# Reading a minibinder interface, one change at a time

The target is a bacterial nucleotidyltransferase.

Target sequence: MTIHTVPQIGNVLRNAVTFNFKNPSEVIMNADSLLTQVEQLFNLLESRNVDYVLVGGIAMLTYVEGRNTQDIDLIMALPSLSKLPEIKIDSQDMYFARGKFGELQIDILLTKNPLFAKVEKDYTTTKQFMDRRIRCATVEGLILLKLFALPSLYRQGSFERVGMYENDIATLIHAFNPDMKSLVKELNSYLNETDMAEAKRIVADIETRIQRFRKANK

Starting minibinder: QNLGYMVVLELLASEVEELIKKGDFKKARKGLKKYEKMLNIYKKAAKGRDKKSIEKFEKILNEFKKILYN

Backbone model:
């Protein structure tokens, strides 16, 4: 009687995967390559003890069903970014950096912006990712970041992003019912008087839309 | 370009596994429902390059179902 061992079975499966990757005619990019690069990124962040917070579309998707994203968005300090030369920076200003980690597009919100620093300090939670813990923004943190950006997006005429951000906020409010009075009060420390008035108007409009939605679906 | 769905499915799977380890099967089942919904969304957006990834996440779904519902 021949006993087929676990290592033998594992070698067969591994060889089949290797053959498939090495012999594709019209190469269908393997989605595992992108996920492996994400795993490598978070491994570097952990092993180098880099302070960061996952935000943006991926963080959004951890809370609500929503639109896909192709970017990884992180809050971090500029000294922390210096620990990651593997991120090839394409552009950078005082508050933002954009670069690539392999095929991954990385957008960085730099903590020189006081609101980004506040979110990193007080609006984070921990989530499990494979065999490690990662830091992610809370629902409240995501709302603050999006509300902070909206007045400027309106001035720029960035209507697609305005619509996306307002829908994101509405979805989070509907699903989690956060203390919006407290968040609006927090935001006042980070916006000038004109932008703060605009942010208050935006919140009121969103809350009205949610209330209409709830009445229509009772 | 389904990076967000893939990363979130890994995050959700990791959360479910942790809840199982802690013995919180009620929260684990809730997490698995979120996982299955996200997998269905990913499958609707999928292209040929996503086939292996979807197969992986479907296998994970089936293993969790065996643990949490049988």
């Amino acid at each position: 009687m021949t006993i087929h061992t676990v290592p033998q079975i594992g070698n067969v499966l591994r060889n089949a995967v290797t053959f498939n990757f090495k012999n594709p005619s019209e190469v269908i990019m393997n989605a595992d390559s992108l996920l492996t690069q994400v795993e490598q990124l978070f491994n570097l962040l952990e092993s180098r003890n880099v302070d960061y917070v996952l935000v943006g579309g991926i963080a959004m998707l951890t809370y609500v069903e929503g639109r896909n994203t192709q970017d990884i968005d992180l809050i971090m300090a500029l000294p922390s970014l210096s620990k990651l030369p593997e991120i090839k920076i394409d552009s950078q200003d005082m508050y933002f950096a954009r670069g690539k980690f392999g095929e991954l597009q990385i957008d960085i919100l730099l903590t020189k912006n006081p609101l980004f620093a506040k979110v990193e300090k007080d609006y984070t939670t921990t989530k499990q990712f494979m065999d490690r813990r990662i830091r992610c923004a809370t629902v409240e943190g995501l709302i603050l970041l999006k509300l902070f950006a909206l007045p400027s997006l309106y001035r720029q005429g960035s209507f697609e992003r305005v619509g996306m951000y307002e829908n994101d906020i509405a979805t989070l409010i509907h699903a989690f019912n956060p203390d919006m009075k407290s968040l609006v009060k927090e935001l006042n420390s980070y916006l000038n008087e004109t932008d703060m008035a605009e942010a208050k108007r935006i919140v009121a409009d969103i809350e009205t839309r949610i209330q209409r939605f709830r009445k229509a679906n009772k | 370009q389904n990076l967000g769905y893939m990363v979130v499915l890994e995050l959700l799977a990791s959360e479910v596994e942790e809840l199982i380890k802690k013995g919180d099967f009620k929260k684990a089942r809730k997490g698995l429902k979120k996982y299955e919904k996200m997998l269905n969304i990913y499958k609707k957006a999928a292209k040929g390059r996503d086939k292996k990834s979807i197969e992986k996440f479907e296998k994970i779904l089936n293993e969790f179902k065996k643990i949490l519902y049988n």

All structures and binding effects described here are computed predictions, not experimental measurements.

## 1. Val7Ile

In the binder's first helix, Val7 rests against the target's Val38 and Ile58. Lengthening it to isoleucine is predicted to weaken binding, so the starting design remains the current lead. The variant has no reliable bound structure to inspect, but this hydrophobic spot may lack room for another carbon.

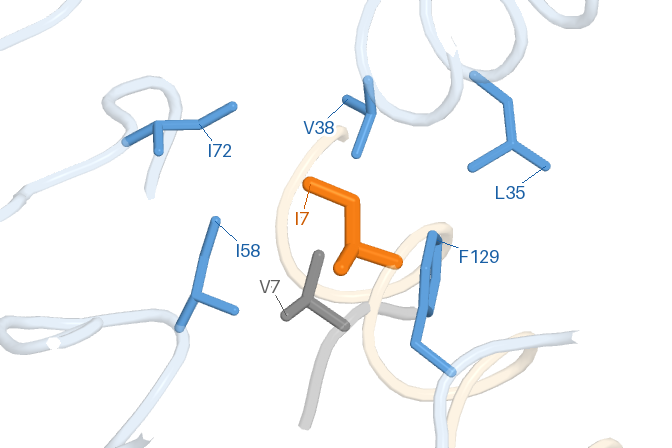
Val7Ile, with the old side chain in gray, the new one in orange, and target residues including Val38 and Ile58 in blue. Only one of the repeated predictions is pictured each time, with dashes for its possible hydrogen bonds; the discussion ignores those that don't recur across predictions.

## 2. Ser14Ile

Isoleucine replaces the binder's Ser14, which touches target Gln128 and Phe129 and hydrogen-bonds to the backbone of Met130. Predicted affinity decreases sharply, and the change is dropped. The variant's placement is uncertain, though isoleucine cannot make serine's side-chain hydrogen bond and may also crowd the site.

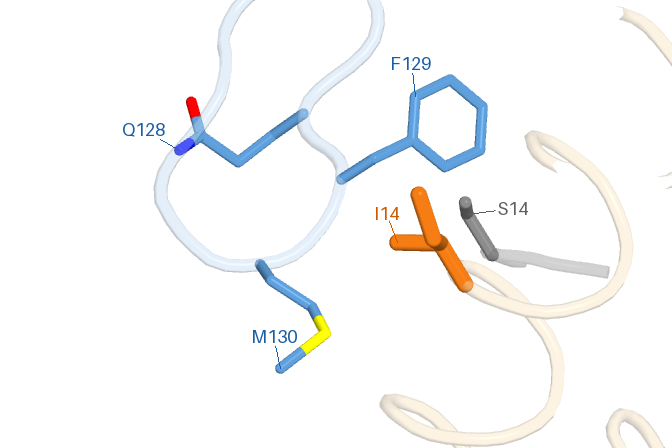
Ser14Ile beside target Gln128, Phe129 and Met130.

## 3. Asn2Thr

Asn2, in the binder's opening loop, hydrogen-bonds to target Asn68. With threonine here, the variant comes out behind the current lead in the prediction. No dependable binding geometry emerges; perhaps a branched side chain suits the shape of this loop less well.

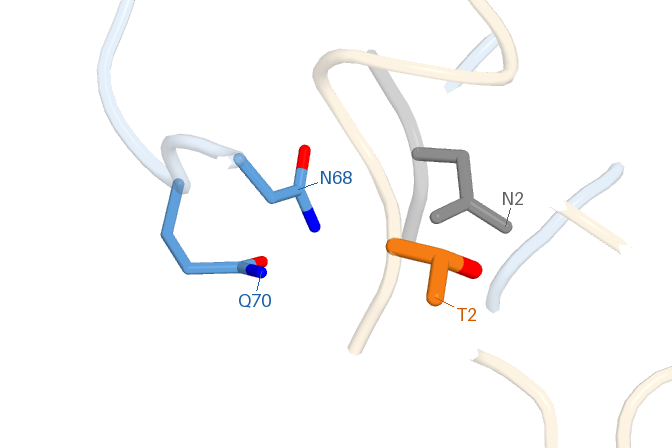
Asn2Thr near target Asn68 and Gln70.

## 4. Gly4Asp

This change puts a charged aspartate at the binder's Gly4, whose backbone hydrogen-bonds to Asn68 and Thr69 in a target loop. The variant falls far behind in the prediction and is set aside. Its contacts cannot be assigned reliably, but having no side chain probably lets glycine bring the two backbones close together.

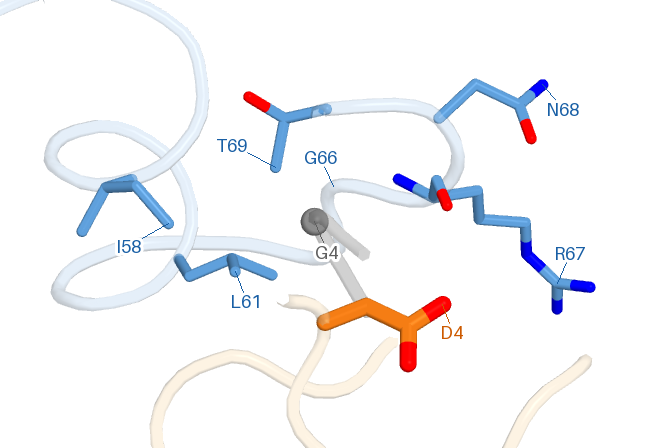
Gly4Asp with target Ile58, Leu61 and the loop from Gly66 to Thr69.

## 5. Gly48Ile

Gly48, in the binder's third helix, has no lasting contact with the target. Changing it to isoleucine is predicted to weaken binding greatly, and glycine stays. The bound arrangement is uncertain, and contacts do not explain the loss. The binder's own fold may need glycine's flexibility here.

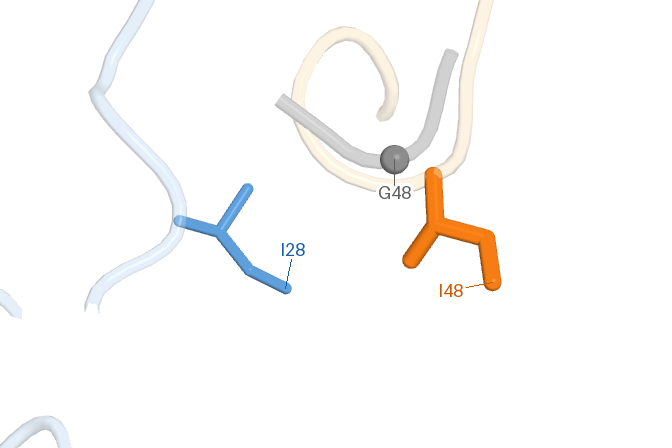
Gly48Ile laid onto the earlier design's pose, with target Ile28.

## 6. Glu18Gln

The binder's Glu18 only grazes target Gln128, and glutamine keeps its size while removing its charge. Predicted affinity decreases steeply, leaving the starting design in place. The variant has no well-defined position on the target, and so faint an original contact offers little explanation.

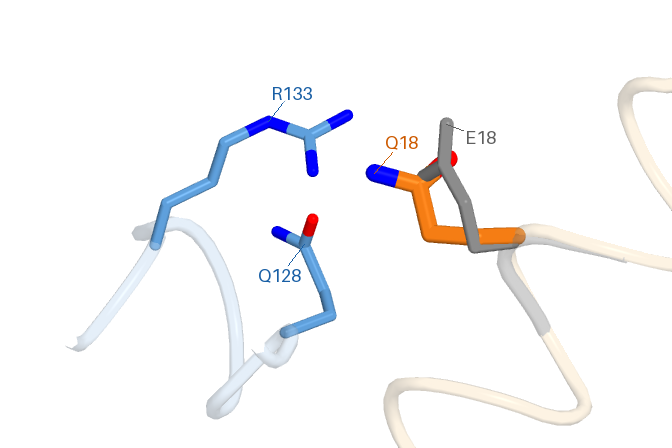
Glu18Gln overlaid on the earlier design's pose, near target Gln128 and Arg133.

## 7. Leu3Val

At the start of the binder's first helix, Leu3 lies against target Gln70 and Leu104. A valine variant comes out far behind the current lead in the prediction. There is no trustworthy model of its contacts, but the shorter side chain may fail to fill leucine's space.

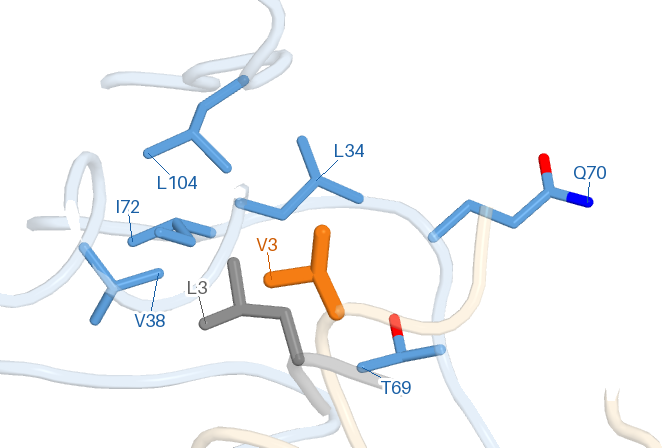
Leu3Val among target residues including Leu34, Gln70 and Leu104.

## 8. Leu3Ile

Isoleucine now replaces the same Leu3, matching its volume beside target Gln70 and Leu104. This change is predicted to weaken binding severely, so leucine is retained. Again the complex is uncertain. Both valine and isoleucine branch next to the backbone, which suggests that leucine's shape, or its greater ease in a helix, matters more than size alone.

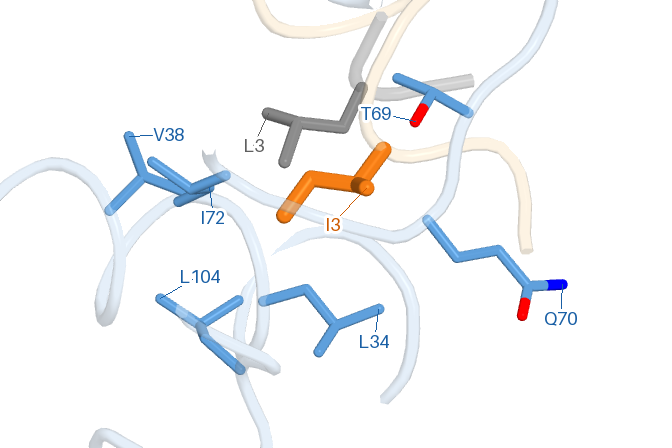
Leu3Ile among target residues including Val38, Gln70 and Leu104.

## 9. Leu11Phe

Midway along the binder's first helix, Leu11 contacts target Phe129 and Ile134. With phenylalanine in its place, predicted affinity increases greatly, and this variant becomes the current lead.

The ring keeps both partners and also reaches target Phe42, Leu54, Thr62 and Lys127. It probably fills a largely hydrophobic pocket that leucine occupies only in part, burying more nonpolar surface.

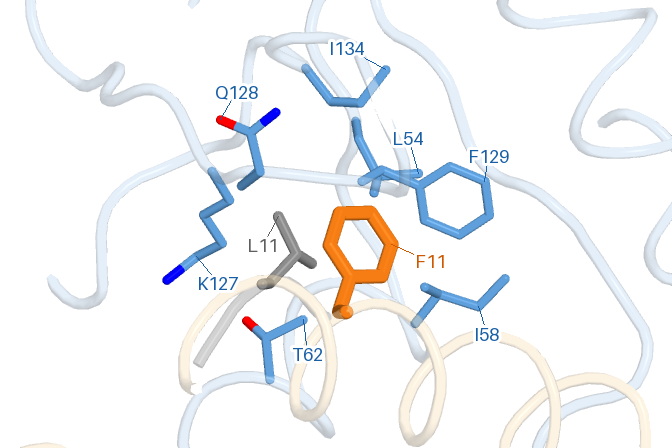
Leu11Phe with target residues including Leu54, Thr62, Phe129 and Ile134.

## 10. Ile41Lys

Ile41, in the binder's second helix, leans on target Glu65, and lysine introduces a positive charge there. The variant comes out behind the current lead in the prediction and is not kept.

The binder adopts a different pose, with Lys41 forming a salt bridge to target Asp32. The added charge may favor an arrangement that fits less well overall, so a new salt bridge need not mean a better interface.

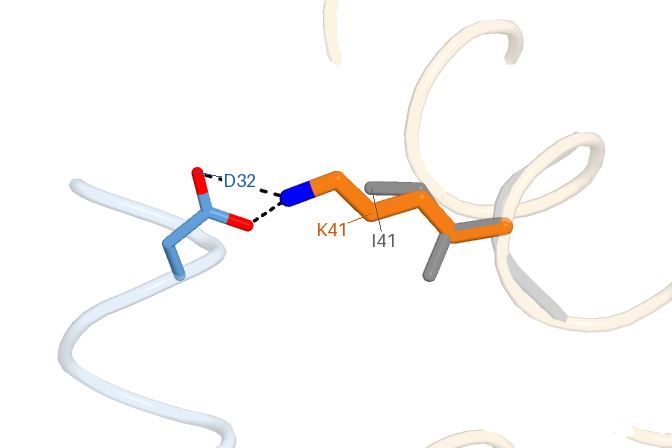
Ile41Lys and target Asp32, with the old binder laid onto the new pose.

## 11. Lys37Arg

The binder's Lys37, also in the second helix, lies against target Glu65 and forms a salt bridge with it. Arginine at this position is predicted to strengthen binding, making Leu11Phe/Lys37Arg the current lead.

Arg37 preserves both interactions, and its broad charged group may pair better with the carboxylate. Small shifts elsewhere could also contribute: binder Tyr5 gains contact with target Arg67 and a hydrogen bond to the Asn68 backbone, while binder Lys34 hydrogen-bonds to the backbone of target Thr62.

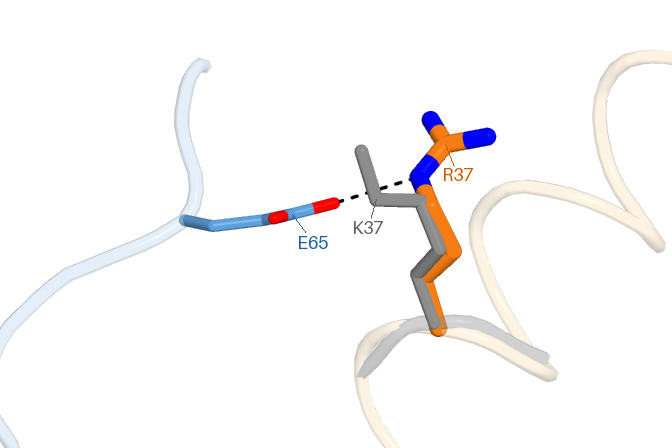
Lys37Arg beside target Glu65.

## 12. Glu18Gln

Glutamine again replaces the binder's Glu18, which brushes target Gln128, this time in the Leu11Phe/Lys37Arg design. Predicted affinity decreases, and glutamate stays.

Gln18 makes fuller contact with Gln128, and binder Ile60 meets target Leu13, but binder Tyr5 loses its newly gained interactions with Arg67 and the Asn68 backbone. A setback in both designs suggests that the negative charge is useful, possibly through longer-range attraction or by stabilizing the helix.

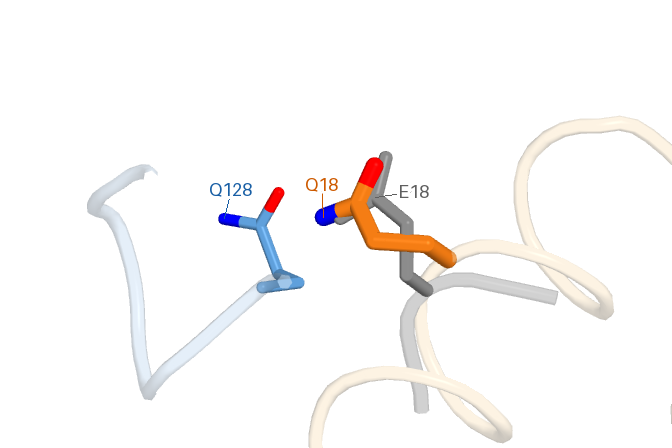
Glu18Gln beside target Gln128.

## 13. Tyr5Ser

The binder's Tyr5 nestles against target Leu61, Arg67 and Asn68 and hydrogen-bonds to the backbones of Gly66 and Asn68. Trimming it to serine puts the variant far behind in the prediction, so the current lead stands.

Ser5 still hydrogen-bonds to Asn68, but the ring's packing and the Gly66 bond disappear. Binder Gln1 and Met38 also lose contacts, while Lys21, Asp50 and Ile60 gain some. Those gains apparently cannot replace an aromatic anchor on the target loop.

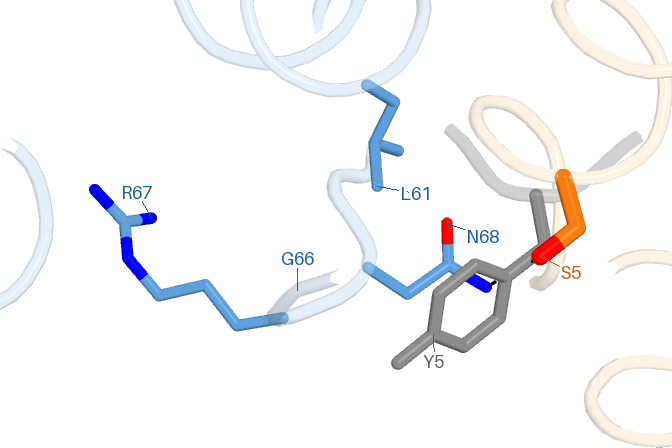
Tyr5Ser with target Leu61, Gly66, Arg67 and Asn68.

## 14. Gln1Ser

In the current lead, Gln1 touches target Leu34 and Gln70, and its backbone hydrogen-bonds to Asn68 and Gln70. Shortened to serine, the variant comes out ahead in the prediction, and the change is carried forward.

Ser1 keeps the backbone bonds without glutamine's packing, and binder Asn2 loses its hydrogen bond to Asn68. These contacts do not explain the gain, though a small terminal residue may be easier to accommodate. The result also suggests that the Asn2Thr setback involves more than that hydrogen bond.

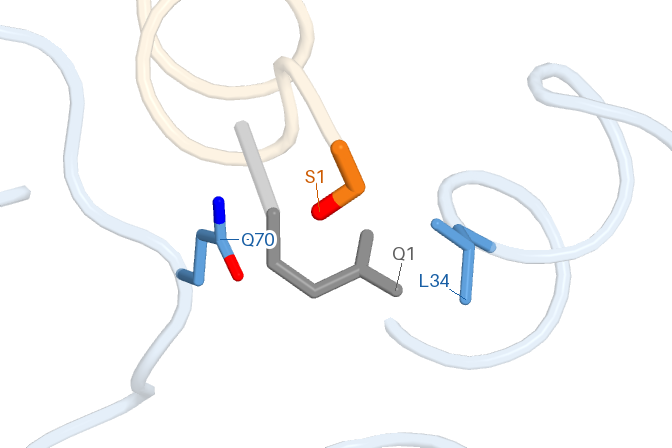
Gln1Ser near target Leu34 and Gln70.

## 15. Ser53Thr

Ser53, in the binder's third helix, skims target Ala31 and Asp32. Threonine adds a methyl group and leaves predicted affinity essentially unchanged, so the current lead keeps serine.

Thr53 settles against Ala31 and hydrogen-bonds to the side chain and backbone of Asp32, and binder Asp50 also reaches Ala31. The new bonds may simply replace ones these groups would otherwise make with water.

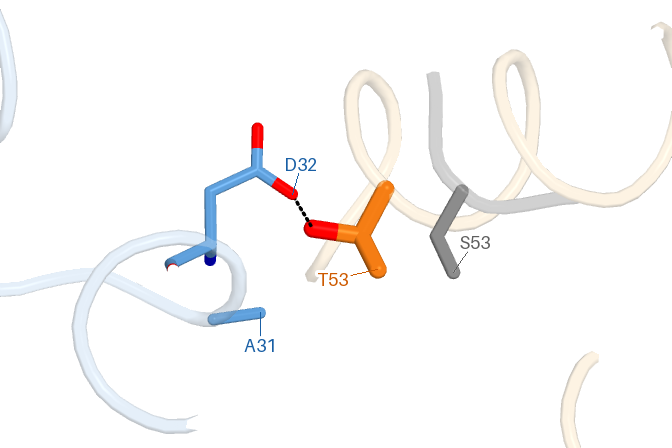
Ser53Thr beside target Ala31 and Asp32.

## What this target wants from a binder

The best design overall is Gln1Ser/Leu11Phe/Lys37Arg, which comes out far ahead of the start in the prediction and has a confidently modelled interface.

Final sequence: SNLGYMVVLEFLASEVEELIKKGDFKKARKGLKKYERMLNIYKKAAKGRDKKSIEKFEKILNEFKKILYN

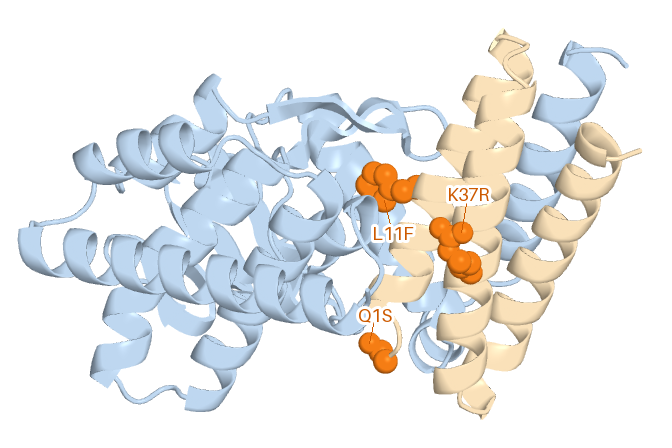
The final complex, with the target in pale blue, the binder in pale orange and side chains that differ from the start as orange spheres.

The predictions favor an interface carried by the binder's first helix, with closely fitted hydrophobic side chains. That means leucine at position 3 against target Leu104, valine at 7 against Val38 and Ile58, and phenylalanine at 11 in the pocket around Leu54, Phe129 and Ile134. Farther along, a small serine at 14 suits the backbone of target Met130, and glutamate is preferred to glutamine at 18. Binder Glu10 and Glu17 form salt bridges with target Arg14 in the final model, although no variant tests them.

Along the target loop from Glu65 to Gln70, the favored binder residues are serine at 1, asparagine at 2, glycine at 4 for a close backbone approach, and tyrosine at 5 for both packing and hydrogen bonds. From the second helix, arginine at 37 pairs with Glu65, with nonpolar Ile41 alongside.

The predictions argue against branching next to the backbone at positions 2 and 3, extra bulk at 4, 7, 14 or 48, removing the ring at 5, and placing lysine at 41. Most of these cautions rest on a single replacement, so other side chains remain untested.